The target is signal peptidase I from Acidobacteriota, possibly a single domain of it.

Target sequence: MAKAIKKAGWLETVFLLAGYLERYQIEGDSMTPTLQPGDEVVIDPRGMLNSGDIVVIRHPFKSDVVMVKRIEEIEEDGSLYLLSDNPEGSQDSRTFGAVPIKYLKGKVVAVI

Starting binder sequence: SPPATRARVRELRRQLRELIDEVFRKLREGGRLSPAEARDLKSRMQVLVEELQRYERADRRAQ

Backbone model:
Amino acid sequence: MAKAIKKAGWLETVFLLAGYLERYQIEGDSMTPTLQPGDEVVIDPRGMLNSGDIVVIRHPFKSDVVMVKRIEEIEEDGSLYLLSDNPEGSQDSRTFGAVPIKYLKGKVVAVI
Amino acid sequence: SPPATRARVRELRRQLRELIDEVFRKLREGGRLSPAEARDLKSRMQVLVEELQRYERADRRAQ
Repeated sequence: MAKAIKKAGWLETVFLLAGYLERYQIEGDSMTPTLQPGDEVVIDPRGMLNSGDIVVIRHPFKSDVVMVKRIEEIEEDGSLYLLSDNPEGSQDSRTFGAVPIKYLKGKVVAVI
Repeated sequence: SPPATRARVRELRRQLRELIDEVFRKLREGGRLSPAEARDLKSRMQVLVEELQRYERADRRAQ
């Protein structure tokens, strides 16, 4: 569960500079200890999603809020049931339900 | 960023994407790259990577 995310290498750098991947700086502590505030990650906006993946995703009910969460389950309609890794009670799908895919910014594929 | 810098970055990024496309095309056609081909493509990509990284560092300092 708290598996380390791979470190970005030369290929991720190439794809970032080409515009196929994006940088995202982690804010907040919802994914501690897996990701810390200030960590910089690489996200793939088009990556195939699986349970256990970490995603950067817009909050469906709070304008301009972006979250980082782990996919617990992908529902039959494609919506994502999201959990925080942090046990200290960050809001997640237990509070706001599954989130439609249209809010997804990308899947975390590496740490810089 | 100045307009000339943005245009240069777009052109460099386009060139990098073309090299990436060339790699995938060669892999589809031949299944693998020869050591010489891999070395050449990596060298050409690395030149573009270093140039783009210089612009990226400069942009961060200007913020």

All structures and binding outcomes here are predictions drawn from a modelled interface, not measurements.

The first variant changes binder leucine 16 to phenylalanine and glutamate 56 to alanine. It ranks far worse than the starting design, which remains the parent. In the parent, Leu16 on the first helix rests against target Val14, Leu17 and Ala18, while Glu56 in a loop forms a salt bridge with target Arg23. The variant cannot be placed reliably on the target. Crowding by the ring or loss of the charge pair could each be responsible.

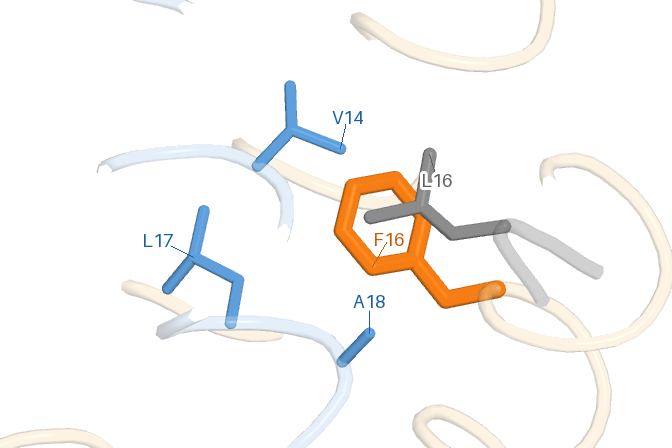
Leucine 16 to phenylalanine, with the old side chain in gray, the new one in orange, and target Val14, Leu17 and Ala18 in blue. In every panel, a dashed line is a polar contact in that particular model; the text goes by what most predictions agree on, which may be fewer bonds.

Changing arginine 13 to methionine is predicted to diminish binding sharply. The parent's Arg13 lies against target Ala18 and hydrogen-bonds to the backbone of target Leu17. Methionine keeps a long, flexible side chain but cannot donate that bond, which may be why the model finds no dependable binding position.

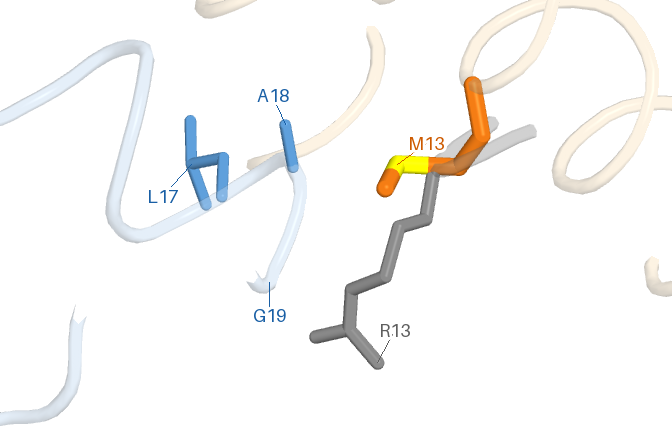
Arginine 13 to methionine, beside target Leu17, Ala18 and Gly19.

Leucine 16 to aspartate, paired with methionine 45 to leucine, underperforms badly in silico. Aspartate would bring a charge into the nonpolar patch of target Val14, Leu17 and Ala18, where shedding water is probably costly. Leucine would put a branched side chain where the second helix's Met45 meets target Trp10. No convincing complex emerges, and the two effects cannot be separated.

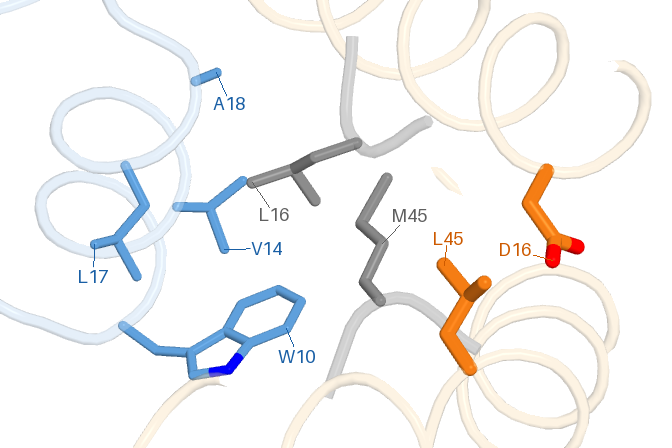
Leucine 16 to aspartate and methionine 45 to leucine, overlaid on the parent's pose near target Trp10, Val14, Leu17 and Ala18.

With valine 49 to isoleucine and glutamate 56 to aspartate, the design ranks about level with the parent. Ile49 touches target Val14 as well as Leu17, and Asp56 keeps the salt bridge to target Arg23 while also meeting Leu17. The binder shifts, bringing its Ala58 against target Arg23 and its Arg60 to target Glu22 and Tyr24, but drawing its Lys42 and Gln46 off target Trp10. Gains and losses appear to cancel, and neither replacement is kept.

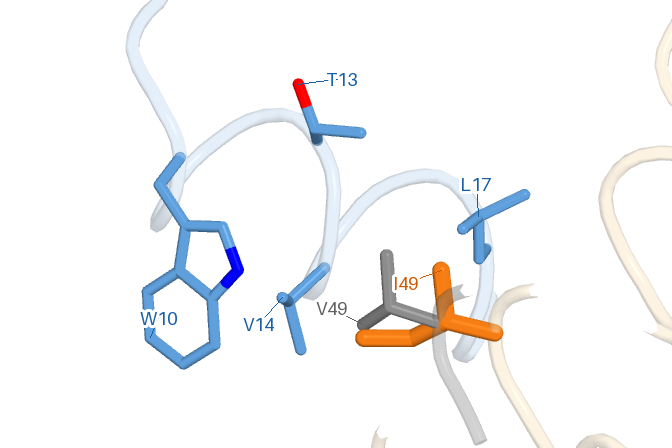
Valine 49 to isoleucine, with target Trp10, Thr13, Val14 and Leu17.

Methionine 45 to threonine makes the design much less likely to bind, by the model. Binder Met45 lies against the indole ring of target Trp10, and with threonine the whole placement becomes uncertain. A short, polar side chain probably cannot cover the ring as methionine does, and threonine is also less suited to a helix.

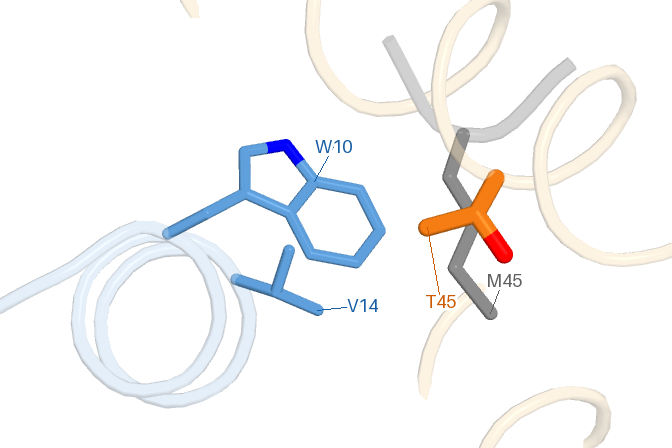
Methionine 45 to threonine, near target Trp10 and Val14.

At the binder's C-terminus, glutamine 63 to valine is predicted to boost binding. Gln63 has no stable partner, whereas Val63 makes backbone hydrogen bonds with target strand residues Val66 and Val68. Binder Arg60 leaves the like charge of target Arg23, settles against target Tyr24 and pairs its backbone with target Gln25, while binder Arg61 lies against target Glu27. Since the new hydrogen bonds belong to the main chain, valine presumably acts indirectly, its compact shape helping the tail seat as a strand. This variant becomes the parent.

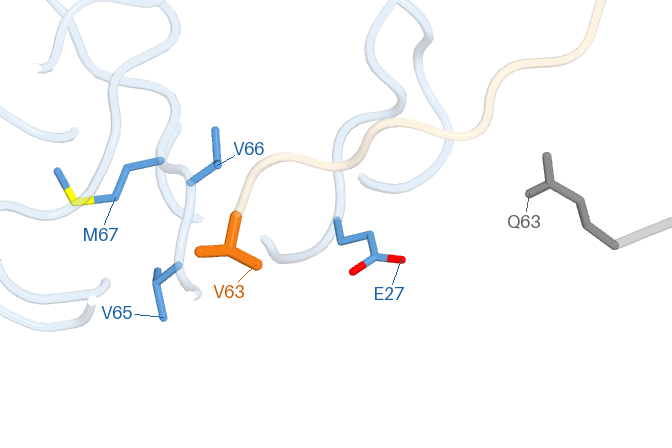
Glutamine 63 to valine, with the old binder overlaid on the new pose beside target Glu27, Val65, Val66 and Met67.

Leucine 16 to tryptophan together with arginine 17 to glutamine ranks far worse than the new parent. Binder Arg17 normally hydrogen-bonds to the backbone of target Ala18 and leans on that residue and Tyr20. Glutamine may be too short to do the same, and tryptophan may be too bulky for the space against target Val14, Leu17 and Ala18. The model offers no trustworthy arrangement to distinguish these explanations.

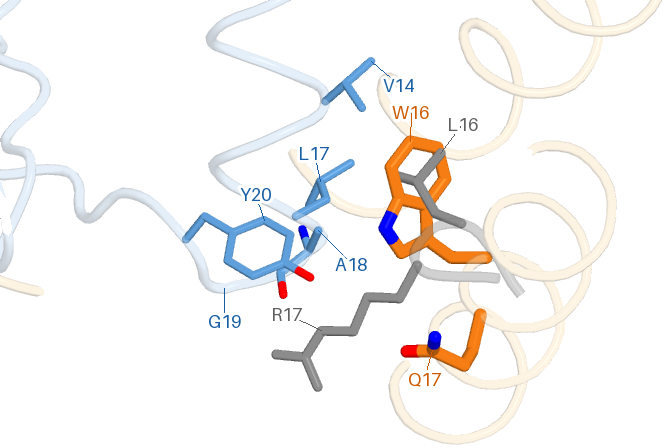
Leucine 16 to tryptophan and arginine 17 to glutamine, facing target Val14, Leu17, Ala18, Gly19 and Tyr20.

A variant with phenylalanine 24 to methionine and leucine 52 to valine is predicted to diminish binding greatly. In the parent, Phe24 meets target Phe15 and Leu52 meets target Leu17. Both replacements stay hydrophobic, yet the binder's position is no longer well defined, suggesting that shape or reach matters at one or both sites.

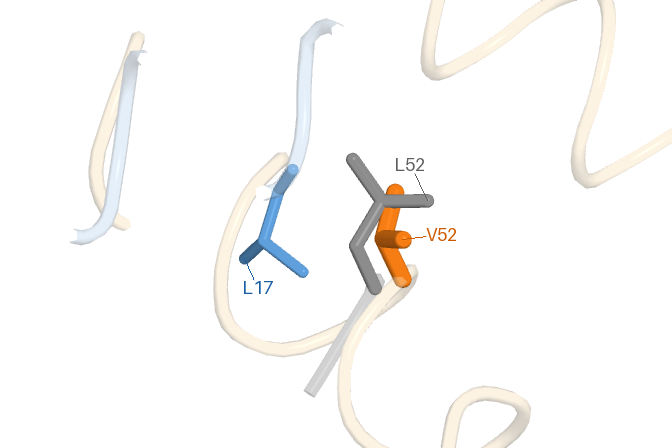
Leucine 52 to valine, next to target Leu17.

Serine 34 to threonine leaves the ranking essentially unchanged. This residue sits in the loop between the binder's helices and has no lasting contact with the target in either form, so the added methyl group seems to have nothing to act on. The parent keeps serine.

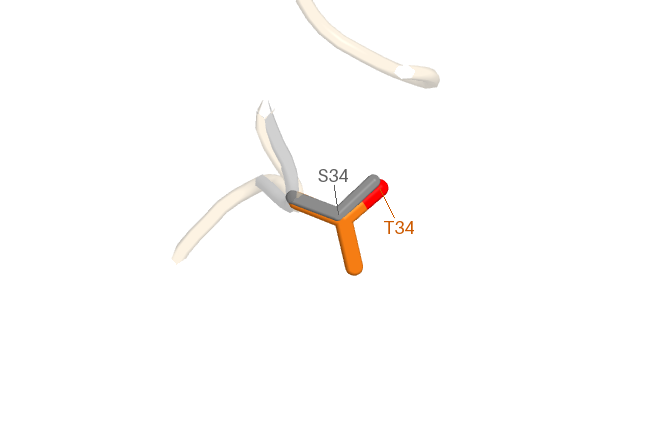
Serine 34 to threonine, with no target residue near enough to draw.

Lysine 42 to arginine performs on a par with the parent in silico and is not carried forward. Either side chain lies against target Trp10 from the second helix. Both are long and positively charged, and they plausibly offer the ring a similar surface.

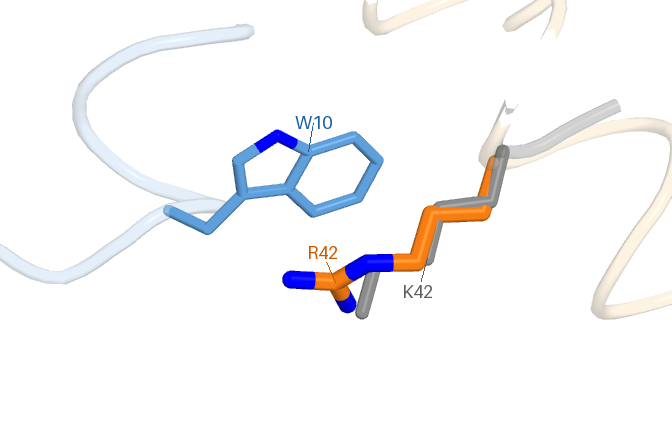
Lysine 42 to arginine, beside target Trp10.

Combining phenylalanine 24 to histidine with leucine 52 to valine gives a design far less likely to bind, by the model. Histidine offers target Phe15 a smaller, more polar ring, valine has less reach toward target Leu17, and no reliable complex results. Both variants altered at binder position 24 also carry Val52, so that shared replacement alone could account for both outcomes.

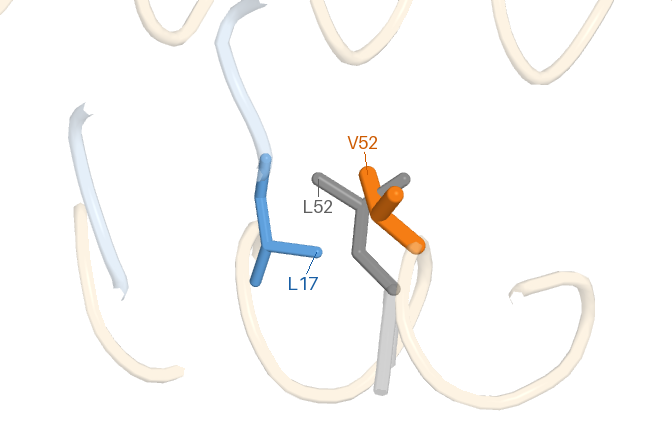
Leucine 52 to valine, shown with target Leu17.

Arginine 61 to asparagine ranks worse. In the parent's strand, Arg61 hydrogen-bonds to target Gln25 and lies along target Glu27, forming a salt bridge with it. Asn61 holds no steady contact. Binder Arg60 and Ala62 also lose their backbone bonds to target Gln25, and Arg60 comes off target Tyr24. A side chain large enough to rest on the target here may help hold its neighbors in place.

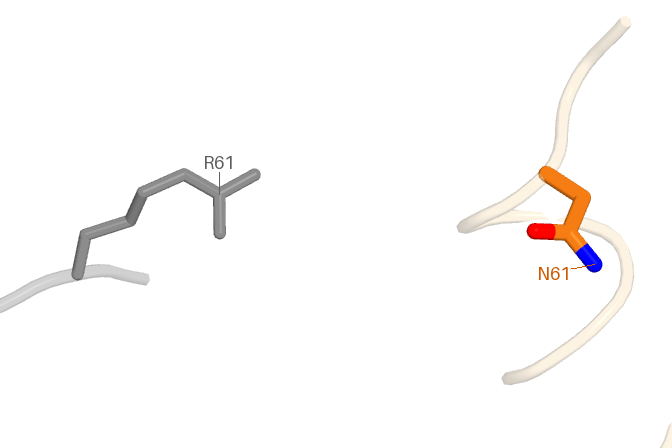
Arginine 61 to asparagine, with the old binder overlaid on the new pose and no target residue within drawing distance.

Changing arginine 60 to lysine has little effect on predicted binding. Lys60 preserves the contact with target Tyr24 and the backbone bond with target Gln25, and adds a salt bridge to target Glu22. That pair brings no clear benefit, perhaps because water competes for both charges, and the parent retains arginine.

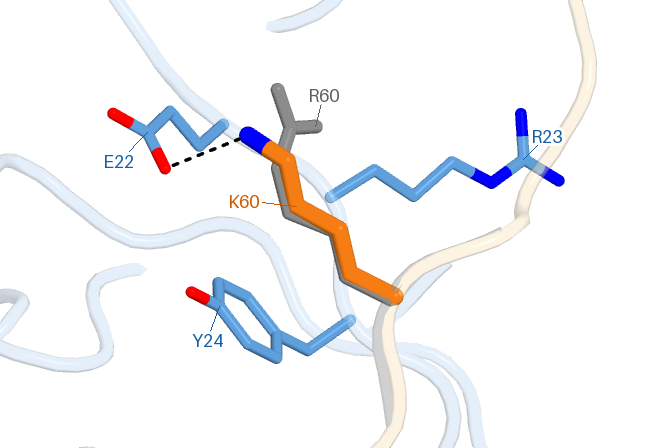
Arginine 60 to lysine, with target Glu22, Arg23 and Tyr24.

Lysine 26 to arginine with valine 63 to glutamine underperforms by a wide margin in silico. Binder position 26 has no stable target contact before or after. Restoring Gln63 removes the backbone bonds to target Val66 and Val68, and the binder also loses the hold of its Arg60 on target Tyr24 and Gln25 and the packing of its Arg61 against target Glu27. A new hydrogen bond from binder Asp21 to target Tyr20 does not compensate. The losses mirror the earlier gains with Val63, making the reversal the likelier cause.

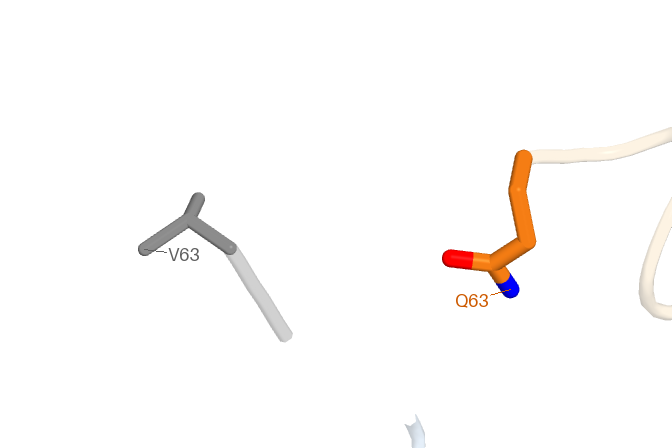
Valine 63 to glutamine, with the old binder superposed on the new pose and no target residue close enough to show.

Glutamate 56 to isoleucine plus valine 63 to isoleucine is predicted to diminish binding. In this parent, Glu56 only grazes target Leu16, Leu17 and Arg23, and Ile56 just brushes target Leu17. Ile63 loses the backbone pairing with target Val66 and Val68, binder Arg60 releases target Tyr24 and Gln25, and binder Gln53 leaves target Leu17. Isoleucine favors strands much as valine does, so size may matter at position 63, although the loop replacement could also be responsible.

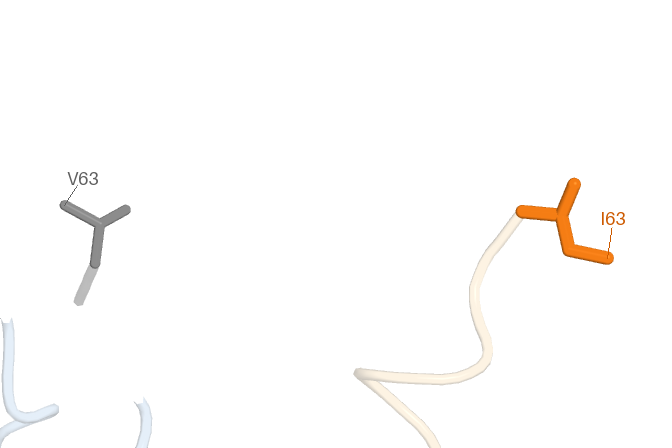
Valine 63 to isoleucine, with the old binder set onto the new pose and no target residue near enough to appear.

With alanine 58 to valine and arginine 61 to tyrosine, the design outperforms the parent in silico. Binder Ala58 only skims target Arg23 and Glu40, whereas Val58 sits against target Gln25. Tyr61 gives up arginine's hydrogen bond and salt bridge but lies across target Gln25 and Glu27. Broader packing over those side chains may outweigh the lost polar contacts, though neither replacement is tested alone. Both pass into the new parent, alongside Val63.

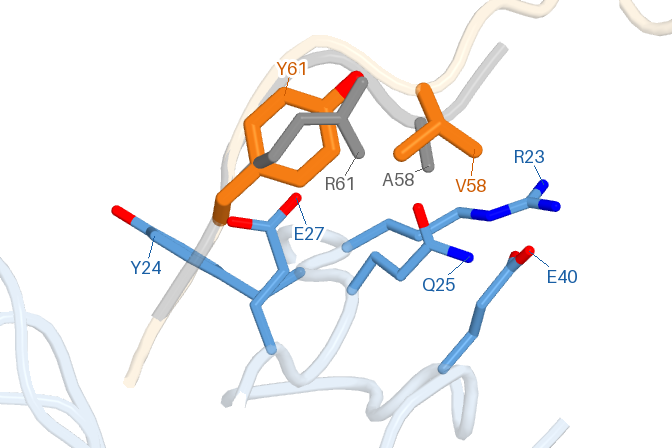
Arginine 61 to tyrosine and alanine 58 to valine, with target Arg23, Tyr24, Gln25, Glu27 and Glu40.

Arginine 60 to valine ranks far worse. Its own contacts do not explain this, since Val60 still touches target Tyr24 and pairs with the backbone of target Gln25. Elsewhere, binder Glu56 loses its salt bridge to target Arg23, and binder Val58 and Val63 come off target Gln25 and Glu27, respectively. Like charges also approach, binder Arg57 near target Arg23 and binder Asp59 near target Glu40. The cost probably lies in this rearrangement of the loop and tail.

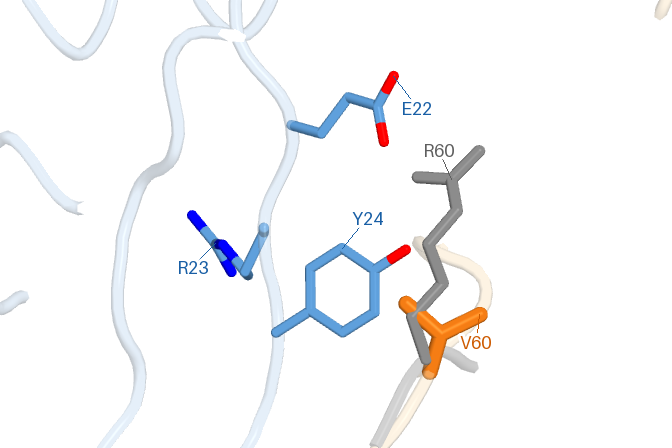
Arginine 60 to valine, beside target Glu22, Arg23 and Tyr24.

Leucine 16 to isoleucine with alanine 62 to leucine is much less likely to bind, by the model. The parent's Ala62 pairs its backbone with target Gln25 and Glu27 and tucks its methyl group against target Val66 and Val68, where leucine may not fit. Isoleucine moves the branch point of the side chain facing target Val14, Leu17 and Ala18. The binder's placement is left unresolved, and either replacement could be the cause.

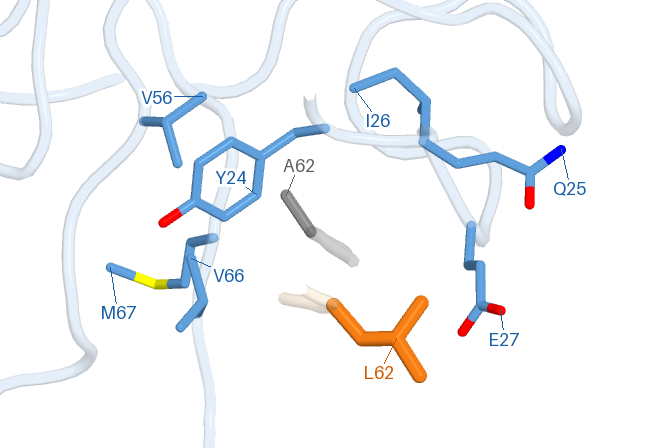
Alanine 62 to leucine, overlaid on the parent's pose among target Tyr24, Gln25, Ile26, Glu27, Val56, Val66 and Met67.

Lysine 42 to tyrosine ranks about the same as the parent and is not adopted. Tyr42 rests against target Trp10 as lysine does, while binder Val49 loses touch with target Val14. With lysine, arginine and tyrosine performing alike, a positive charge appears unnecessary at this position.

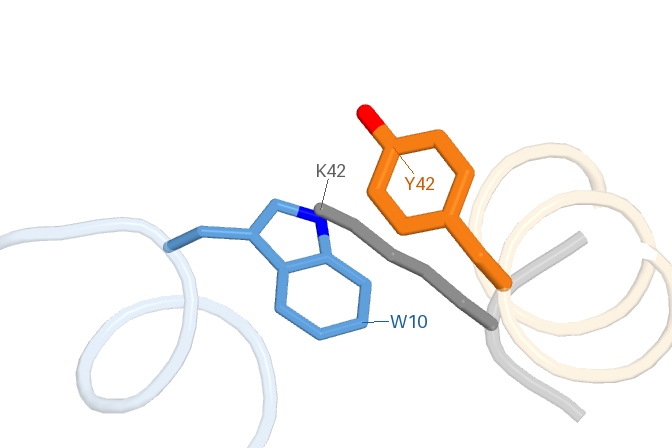
Lysine 42 to tyrosine, next to target Trp10.

The best design overall carries alanine 58 to valine, arginine 61 to tyrosine and glutamine 63 to valine. It ranks far better than the start, and its interface is modelled with confidence.

Final binder sequence: SPPATRARVRELRRQLRELIDEVFRKLREGGRLSPAEARDLKSRMQVLVEELQRYERVDRYAV

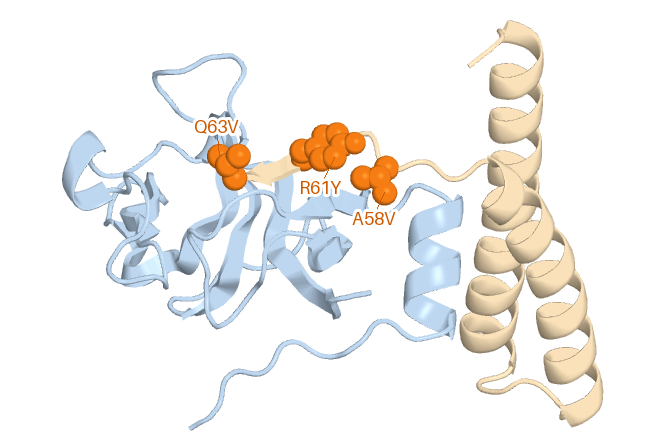
The whole final complex, with the target in pale blue, the binder in pale orange and the side chains that differ from the start as orange spheres.

The predictions favor a binder that covers the target's hydrophobic helix and also pairs with its strands. At the helix, they favor keeping nonpolar binder Leu16, Ile20, Val49 and Leu52 around target Val14, Leu17 and Ala18, with binder Phe24 on target Phe15 and binder Met45 on target Trp10. Binder Arg13 and Arg17 supply long hydrogen-bond donors to the target backbone, and position 42 accepts several large side chains. Methionine at 13 and threonine at 45 are strongly disfavored. So is every variant altering binder Leu16, Arg17, Phe24 or Leu52, although those positions change only in pairs of replacements.

At the strands, where the predicted gains arise, the model favors a tail whose backbone bonds to target Gln25, Glu27, Val66 and Val68. In the binder, that goes with a long, positive arginine or lysine at 60, a large side chain at 61 (best as tyrosine together with Val58), a small alanine at 62 and a compact valine at 63, with an acidic residue at 56 facing target Arg23. The predictions argue against valine at 60, asparagine at 61 and glutamine at 63, and, less certainly, against extra bulk at 62 or 63.